# Mutating a nanobody against thioredoxin

The target is thioredoxin from Eubacteriales: MSVRANKDTFESEINEAEKLVIADFYSDSCVPCKRMSPLLAETEEEDPEGIKLVKLNINFDGETAQKYNVTSVPTLVFFKDGAEKARLTGAVKKAQLTETINSID

The starting nanobody, numbered sequentially along its chain: QLQLVESGGGLVQAGGSMRLSCAASGSINSDSMGWHRQAPGKQRELVAAITAAQIRYDDSVKGRFTISRDNTKNTVYLQMNSLKVEDTAVYYCARRDVYGNKLRTYWGQGTQVTVSS

A model of the two together, with the target as the first chain:
Amino acid sequence: MSVRANKDTFESEINEAEKLVIADFYSDSCVPCKRMSPLLAETEEEDPEGIKLVKLNINFDGETAQKYNVTSVPTLVFFKDGAEKARLTGAVKKAQLTETINSID
Amino acid sequence: QLQLVESGGGLVQAGGSMRLSCAASGSINSDSMGWHRQAPGKQRELVAAITAAQIRYDDSVKGRFTISRDNTKNTVYLQMNSLKVEDTAVYYCARRDVYGNKLRTYWGQGTQVTVSS
Repeated sequence: MSVRANKDTFESEINEAEKLVIADFYSDSCVPCKRMSPLLAETEEEDPEGIKLVKLNINFDGETAQKYNVTSVPTLVFFKDGAEKARLTGAVKKAQLTETINSID
Repeated sequence: QLQLVESGGGLVQAGGSMRLSCAASGSINSDSMGWHRQAPGKQRELVAAITAAQIRYDDSVKGRFTISRDNTKNTVYLQMNSLKVEDTAVYYCARRDVYGNKLRTYWGQGTQVTVSS
């Protein structure tokens, strides 16, 4: 089950995780974001011990998006040990998501 | 070219009610519309926001404030009931949209709400 974050909880959700964190920046009006949602949920379900999905809705928290330089949606930001390791902008397919995850270690 | 025009602010006694309006110069059907407020010496903070899918409120106003919109008039409203002195602030209408995947935010000029005891 994904974690929904906001400006008050986002840093703790990414810093306190002992897993790879995939931060999903999205908006309610973003059609490609809707296509990404089931892909991301599937990815977390396939490795719940190694992957934590954190969702941030920019309609209700534009400040966090700005802080992390997110200027478009969907945007995935990958964190490990509190540091950004990768970033994907725009909708991606499962293969690209998996490839990006595997490149982080 | 997008314009947001707030109206409805003013002076009100504690316990009273007031409705703010924000007229947009274009369609708001798929946009995020919201109200933020800034009290003297404090940062501007979200009060309420509405999208096509959902509505959210800051905890300090839940049960007292109601955001709504009329898409045929391109107008968003904030009904404020049971007003407290702590609600005194400049209230700003905001529109947040996605254009060509780029995030954009527009602000109105603000309207003063003053709640007297």

All structures and outcomes here come from computed predictions, not from measurements.

## Round 1: R96G and N101Q

Predicted affinity with R96G and N101Q is diminished versus the starting design. Originally, the binder's CDR3 loop rests Arg96 against target Ile58, while its Asn101 shares a backbone hydrogen bond with target Val73. The mutant cannot be placed reliably on the target, so neither mutation can be singled out. The starting sequence remains the working design.

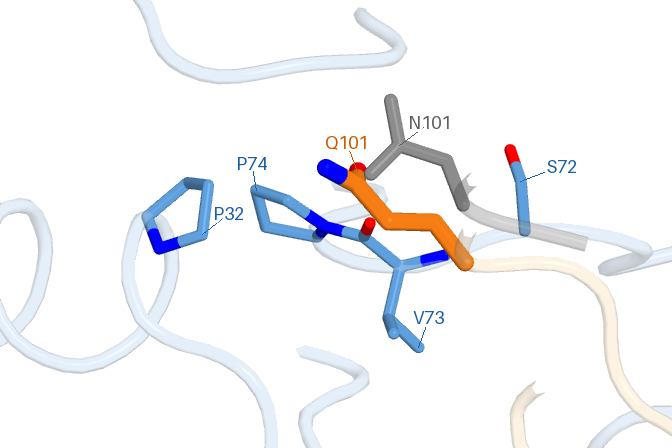
N101Q, with the old side chain in gray, the new one in orange, and target Pro32, Ser72, Val73 and Pro74 in blue. Dashes in these pictures mark polar contacts in a single prediction; the text follows the consensus of the predictions, so the two can differ.

## Round 2: V98I and L103F

It would seem that V98I and L103F leave predicted affinity higher. In CDR3, Phe103 keeps leucine's backbone hydrogen bond to target Thr71 and its contacts with Ile58 and Thr71 through Val73, and also reaches target Ala65 and Val70. The larger ring plausibly fills this partly hydrophobic patch better.

Binder Ile98 only grazes target Ser27, Ser29 and Val73, whereas valine sat against Val73. Elsewhere, binder Arg96 gains a hydrogen bond to the backbone of target Ile58, and binder Asn101 meets target Ser72. Both mutations enter the working design.

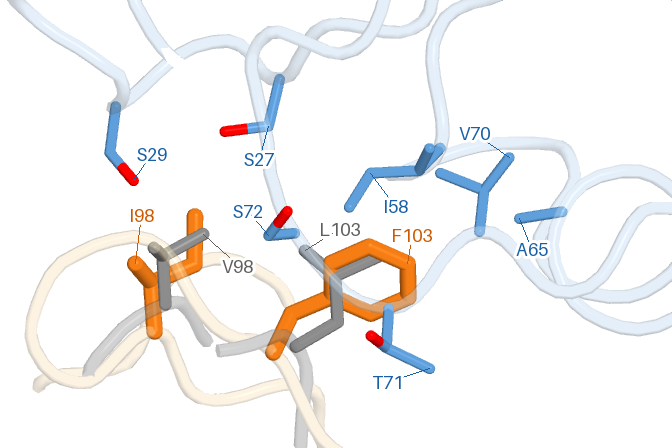
L103F and V98I with target Ser27, Ser29, Ile58, Ala65 and Val70 through Ser72.

## Round 3: S32T and F103G

S32T and F103G may render the binder far less potent at binding than the working design, according to the prediction. Ser32, in the binder's CDR1, lies against target Asn59, and threonine adds a methyl group there. Glycine removes the whole ring at binder position 103. Lost packing is a likely cost, although no dependable complex emerges to confirm it.

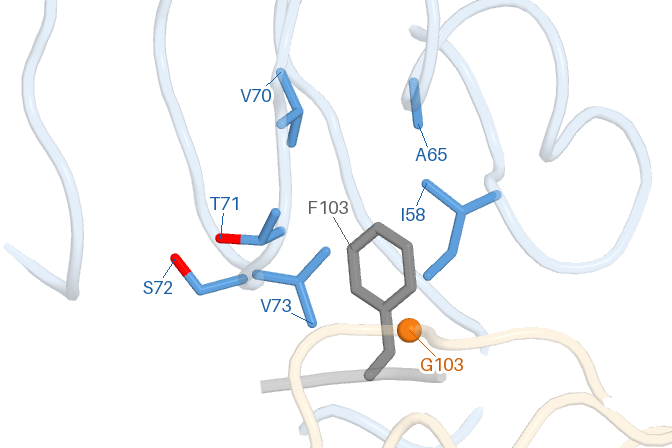
F103G laid onto the earlier design's pose, with target Ile58, Ala65 and Val70 through Val73.

## Round 4: Q54G and N101G

The sequence containing Q54G and N101G is predicted to bind far more loosely. In the working design, Gln54 of CDR2 hydrogen-bonds to target Asp28 and leans on target Phe60, while binder Asn101 touches target Ser72. Both side chains disappear, and with the mutant's placement uncertain, their contributions cannot be separated.

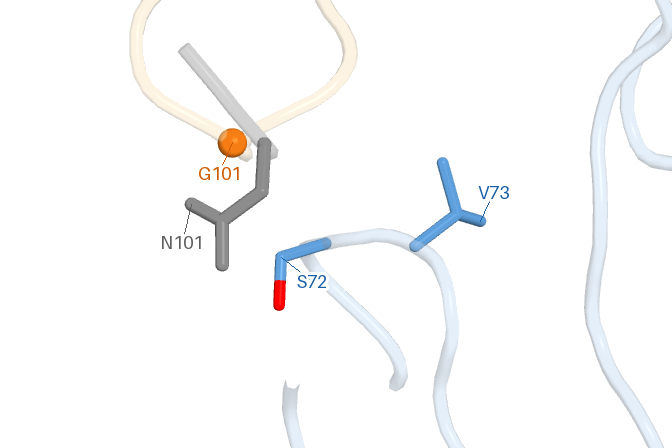
N101G beside target Ser72 and Val73.

## Round 5: R96K and I98V

With R96K and I98V, computed affinity is sharply diminished. Lysine keeps the positive charge but lacks arginine's guanidinium group, so it may not reproduce the hydrogen bond to target Ile58. Valine merely restores the binder's starting residue at a lightly engaged position. Suspicion therefore leans toward lysine, though there is no trustworthy structure to check.

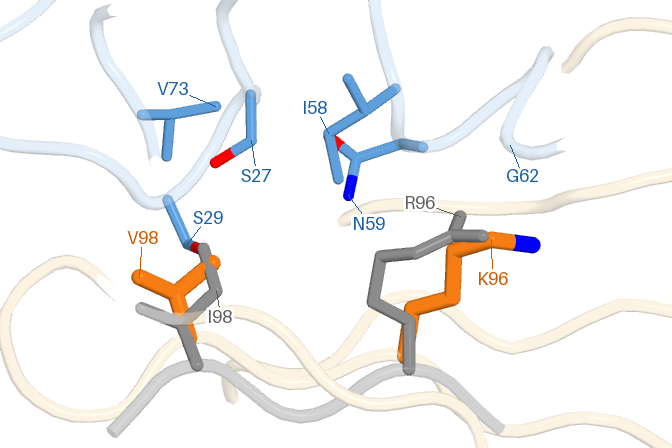
R96K and I98V among target Ser27, Ser29, Ile58, Asn59, Gly62 and Val73.

## Round 6: T51N and I98T

T51N and I98T appear to leave modelled affinity much lower. Thr51, in the binder's CDR2, hydrogen-bonds to target Asp28 and nestles against Asp28, Asn59 and Phe60. Asparagine is also polar but differently shaped and may fit poorly, while threonine makes binder position 98 less hydrophobic. The pair yields no clear binding arrangement.

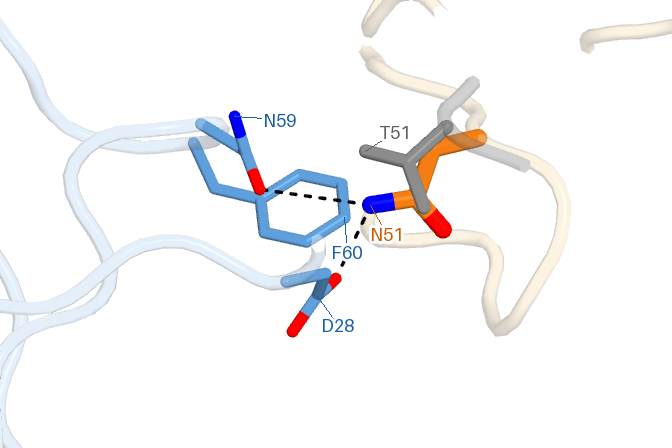
T51N beside target Asp28, Asn59 and Phe60.

## Round 7: Q54E and R56V

Q54E and R56V are expected to make the nanobody a less potent binder. Both CDR2 positions still touch target Phe60. Binder Glu54 gains a salt bridge with target Arg4, and losing binder Arg56 removes a like charge near that same residue. However, Glu54 gives up glutamine's hydrogen bond to target Asp28 and puts a negative charge beside it, which may outweigh those gains.

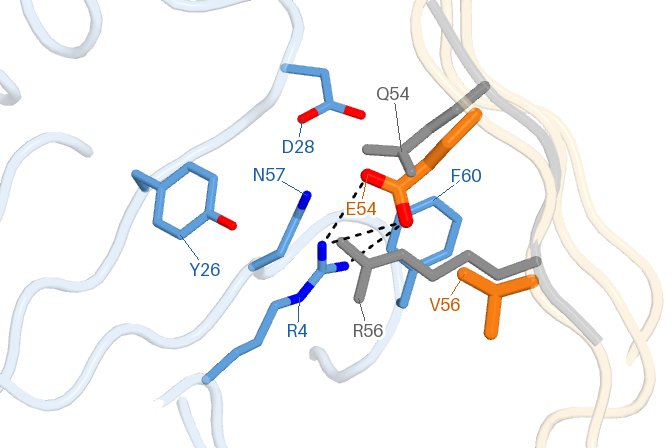
Q54E and R56V with target Arg4, Tyr26, Asp28, Asn57 and Phe60.

## Round 8: Q54A and N101G

The sequence containing Q54A and N101G binds far more loosely in the prediction. Alanine cannot supply glutamine's hydrogen bond to target Asp28, and no convincing complex forms. Every replacement of binder Gln54 so far accompanies a setback, suggesting that this bond matters, although each comes with a second mutation.

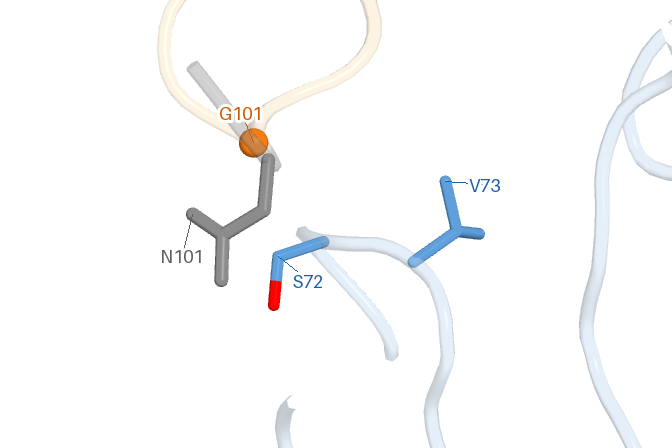
N101G with target Ser72 and Val73 alongside.

## Round 9: S32T and R96K

Predicted affinity with S32T and R96K is greatly diminished. These mutations alter the binder's contacts with neighbouring target residues, Asn59 and Ile58 respectively, and the new geometry is unresolved. Both look conservative, yet each has already featured in a large loss. Either or both could be responsible.

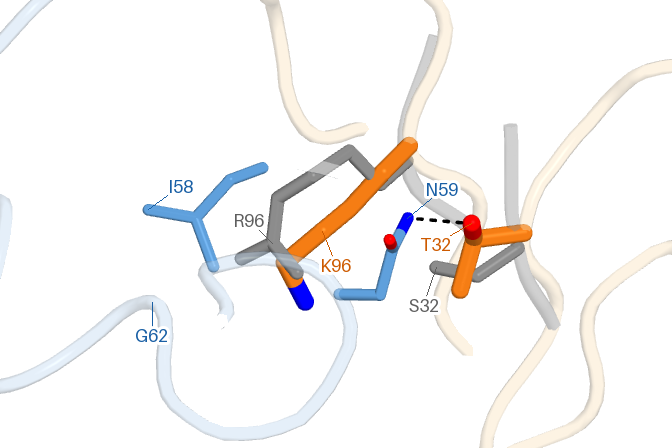
R96K and S32T near target Ile58, Asn59 and Gly62.

## Round 10: D31T and R96T

It would seem that D31T and R96T leave predicted affinity about where it was. Asp31, in the binder's CDR1, hydrogen-bonds to target Ser27, Ser29 and Asn59, whereas Thr31 makes no lasting contact. Binder Thr96 only brushes target Ile58 and Asn59. Binder Ile98 now settles against target Ser29, but the contacts do not really explain why these losses cost so little. The working design stays unchanged.

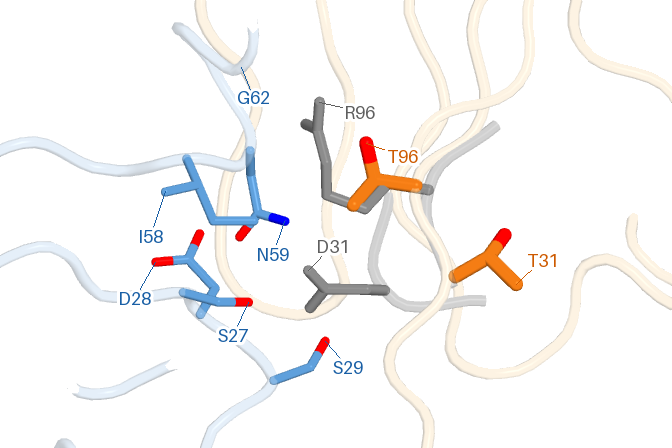
R96T and D31T with target Ser27 through Ser29, Ile58, Asn59 and Gly62.

## Round 11: A49V and R96W

A49V and R96W may render the binder far less potent at binding, the prediction suggests. The small Ala49 of CDR2 sits against target Phe60, and valine adds bulk there. Tryptophan puts a rigid double ring where flexible arginine meets target Ile58. Crowding at either site is plausible, but the mutant has no reliable placement to inspect.

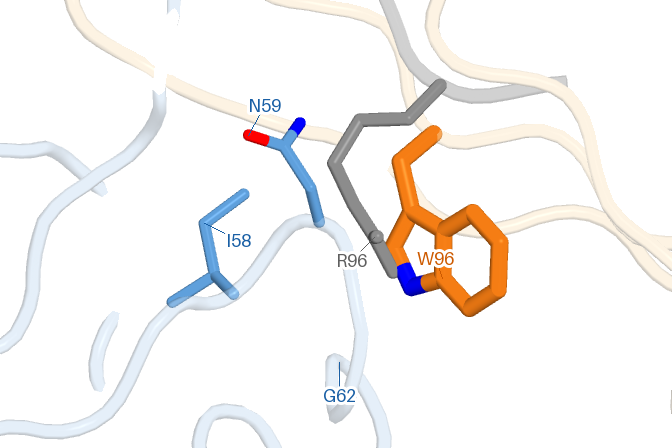
R96W near target Ile58, Asn59 and Gly62.

## Round 12: D31S and A49I

The sequence containing D31S and A49I is expected to bind much more loosely. Serine shortens and neutralizes the binder's hydrogen-bonding Asp31, while isoleucine demands still more room beside target Phe60. The complex is uncertain, but two losses with larger residues hint that binder position 49 has little space.

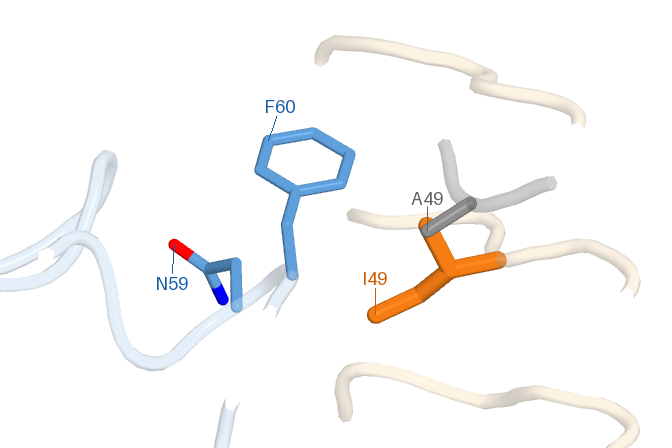
A49I beside target Asn59 and Phe60.

## Round 13: D31S and F103N

With D31S and F103N, modelled affinity falls far below that of the working design. Alongside the change to binder Asp31, a small polar amide replaces the ring that covers target Ile58, Ala65 and Val70. No credible arrangement results. As in round 3, the loss is consistent with a need for hydrophobic bulk at binder position 103.

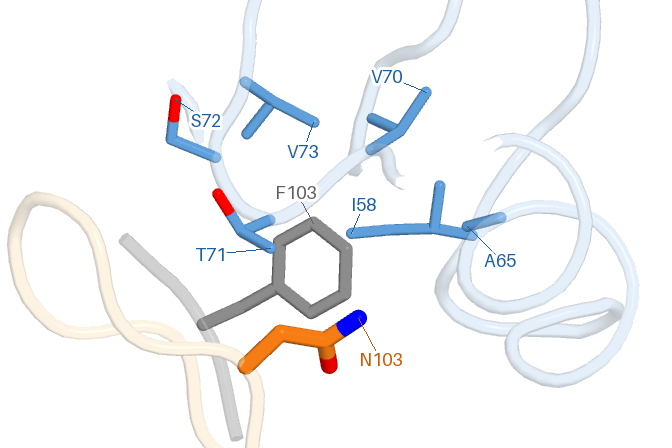
F103N with target Ile58, Ala65 and Val70 through Val73.

## Round 14: R96L and N101G

R96L and N101G appear to leave computed affinity higher. Binder Leu96 loses arginine's hydrogen bond but stays against target Ile58, a natural hydrophobic partner. Binder Gly101 gives up contact with target Ser72 yet retains the backbone bond to Val73, which requires no side chain. Binder Ser32 also gains a hydrogen bond to target Asn59.

Both mutations join the working design. Since glycine is tolerated here, the losses in rounds 4 and 8 more probably reflect removing binder Gln54.

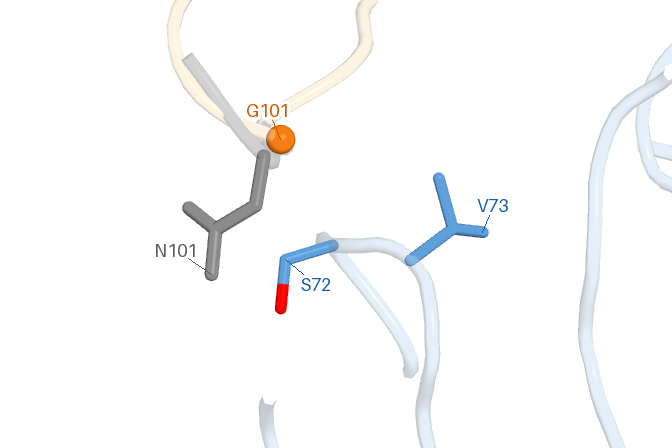
N101G next to target Ser72 and Val73.

## Round 15: L96I and I98A

L96I and I98A are predicted to make the nanobody a far less potent binder. Its Ile96 contacts target Asn59 instead of Ile58, perhaps because isoleucine branches closer to the backbone. Binder Ala98 still skims target Ser27 and Ser29 but no longer reaches Ile58 or Val73. Binder Asp31 also loses hydrogen bonds to target Ser29 and Asn59, so the disturbance extends beyond the mutated loop.

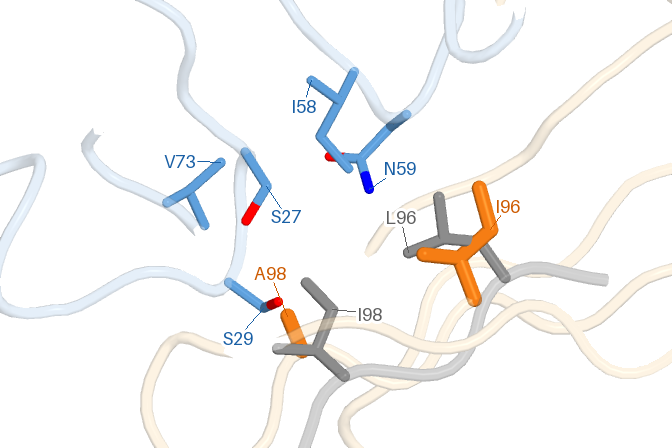
I98A and L96I among target Ser27, Ser29, Ile58, Asn59 and Val73.

## Round 16: K102R and T105I

The sequence containing K102R and T105I is predicted to bind far more tightly. In CDR3, Arg102 touches target Thr71 and Ser72 only lightly, as lysine does. Binder Thr105 has no consistent contact, but Ile105 lies against Gly62, Glu63 and Gln66 on a target helix. Even polar helices expose nonpolar carbon atoms, and covering them may explain the gain, though neither mutation is tested alone. Binder Asp31 loses its hydrogen bond to target Asn59. Both mutations are kept.

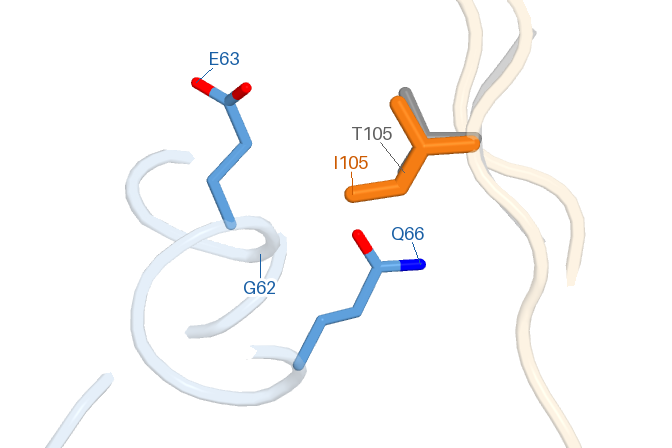
T105I beside target Gly62, Glu63 and Gln66.

## The final design

The best design overall carries R96L, V98I, N101G, K102R, L103F and T105I: QLQLVESGGGLVQAGGSMRLSCAASGSINSDSMGWHRQAPGKQRELVAAITAAQIRYDDSVKGRFTISRDNTKNTVYLQMNSLKVEDTAVYYCARLDIYGGRFRIYWGQGTQVTVSS

Its interface is modelled with confidence, and its predicted binding is far better than that of the starting nanobody.

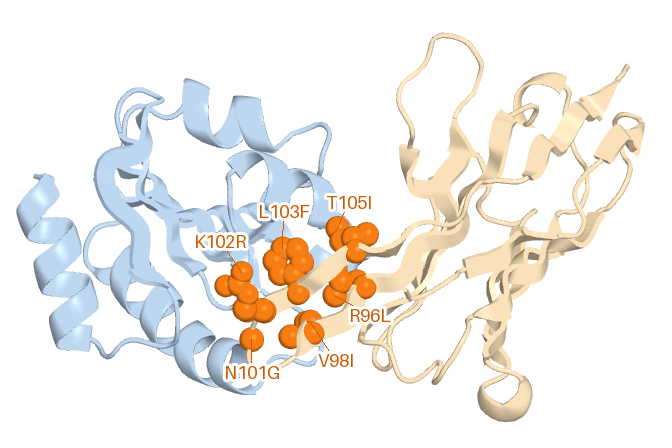
The final complex, with the target in pale blue, the binder in pale orange and the side chains that differ from the start as orange spheres.

## What this target wants from a binder

The predictions favor hydrophobic packing from CDR3: leucine at 96 against target Ile58, phenylalanine at 103 between target Ile58 and the Val70 loop, and isoleucine at 105 along the helix. Binder positions 101 and 103 add backbone hydrogen bonds to target Val73 and Thr71.

They also favor keeping the binder's polar contacts: Thr51 and Gln54 with target Asp28, and Ser32 with target Asn59. Binder Leu46, Ala49, Thr51, Gln54 and Arg56 surround target Phe60. From the framework, Arg44 forms a salt bridge with target Glu63, which binder Trp107 also touches.

Because the mutations come in pairs, the cautions are inferences. On the binder, the predictions argue against enlarging Ala49, shrinking Phe103, and truncating Gln54 or making it acidic. They also warn against assuming that similar side chains are interchangeable, as with threonine at 32 and lysine or isoleucine at 96.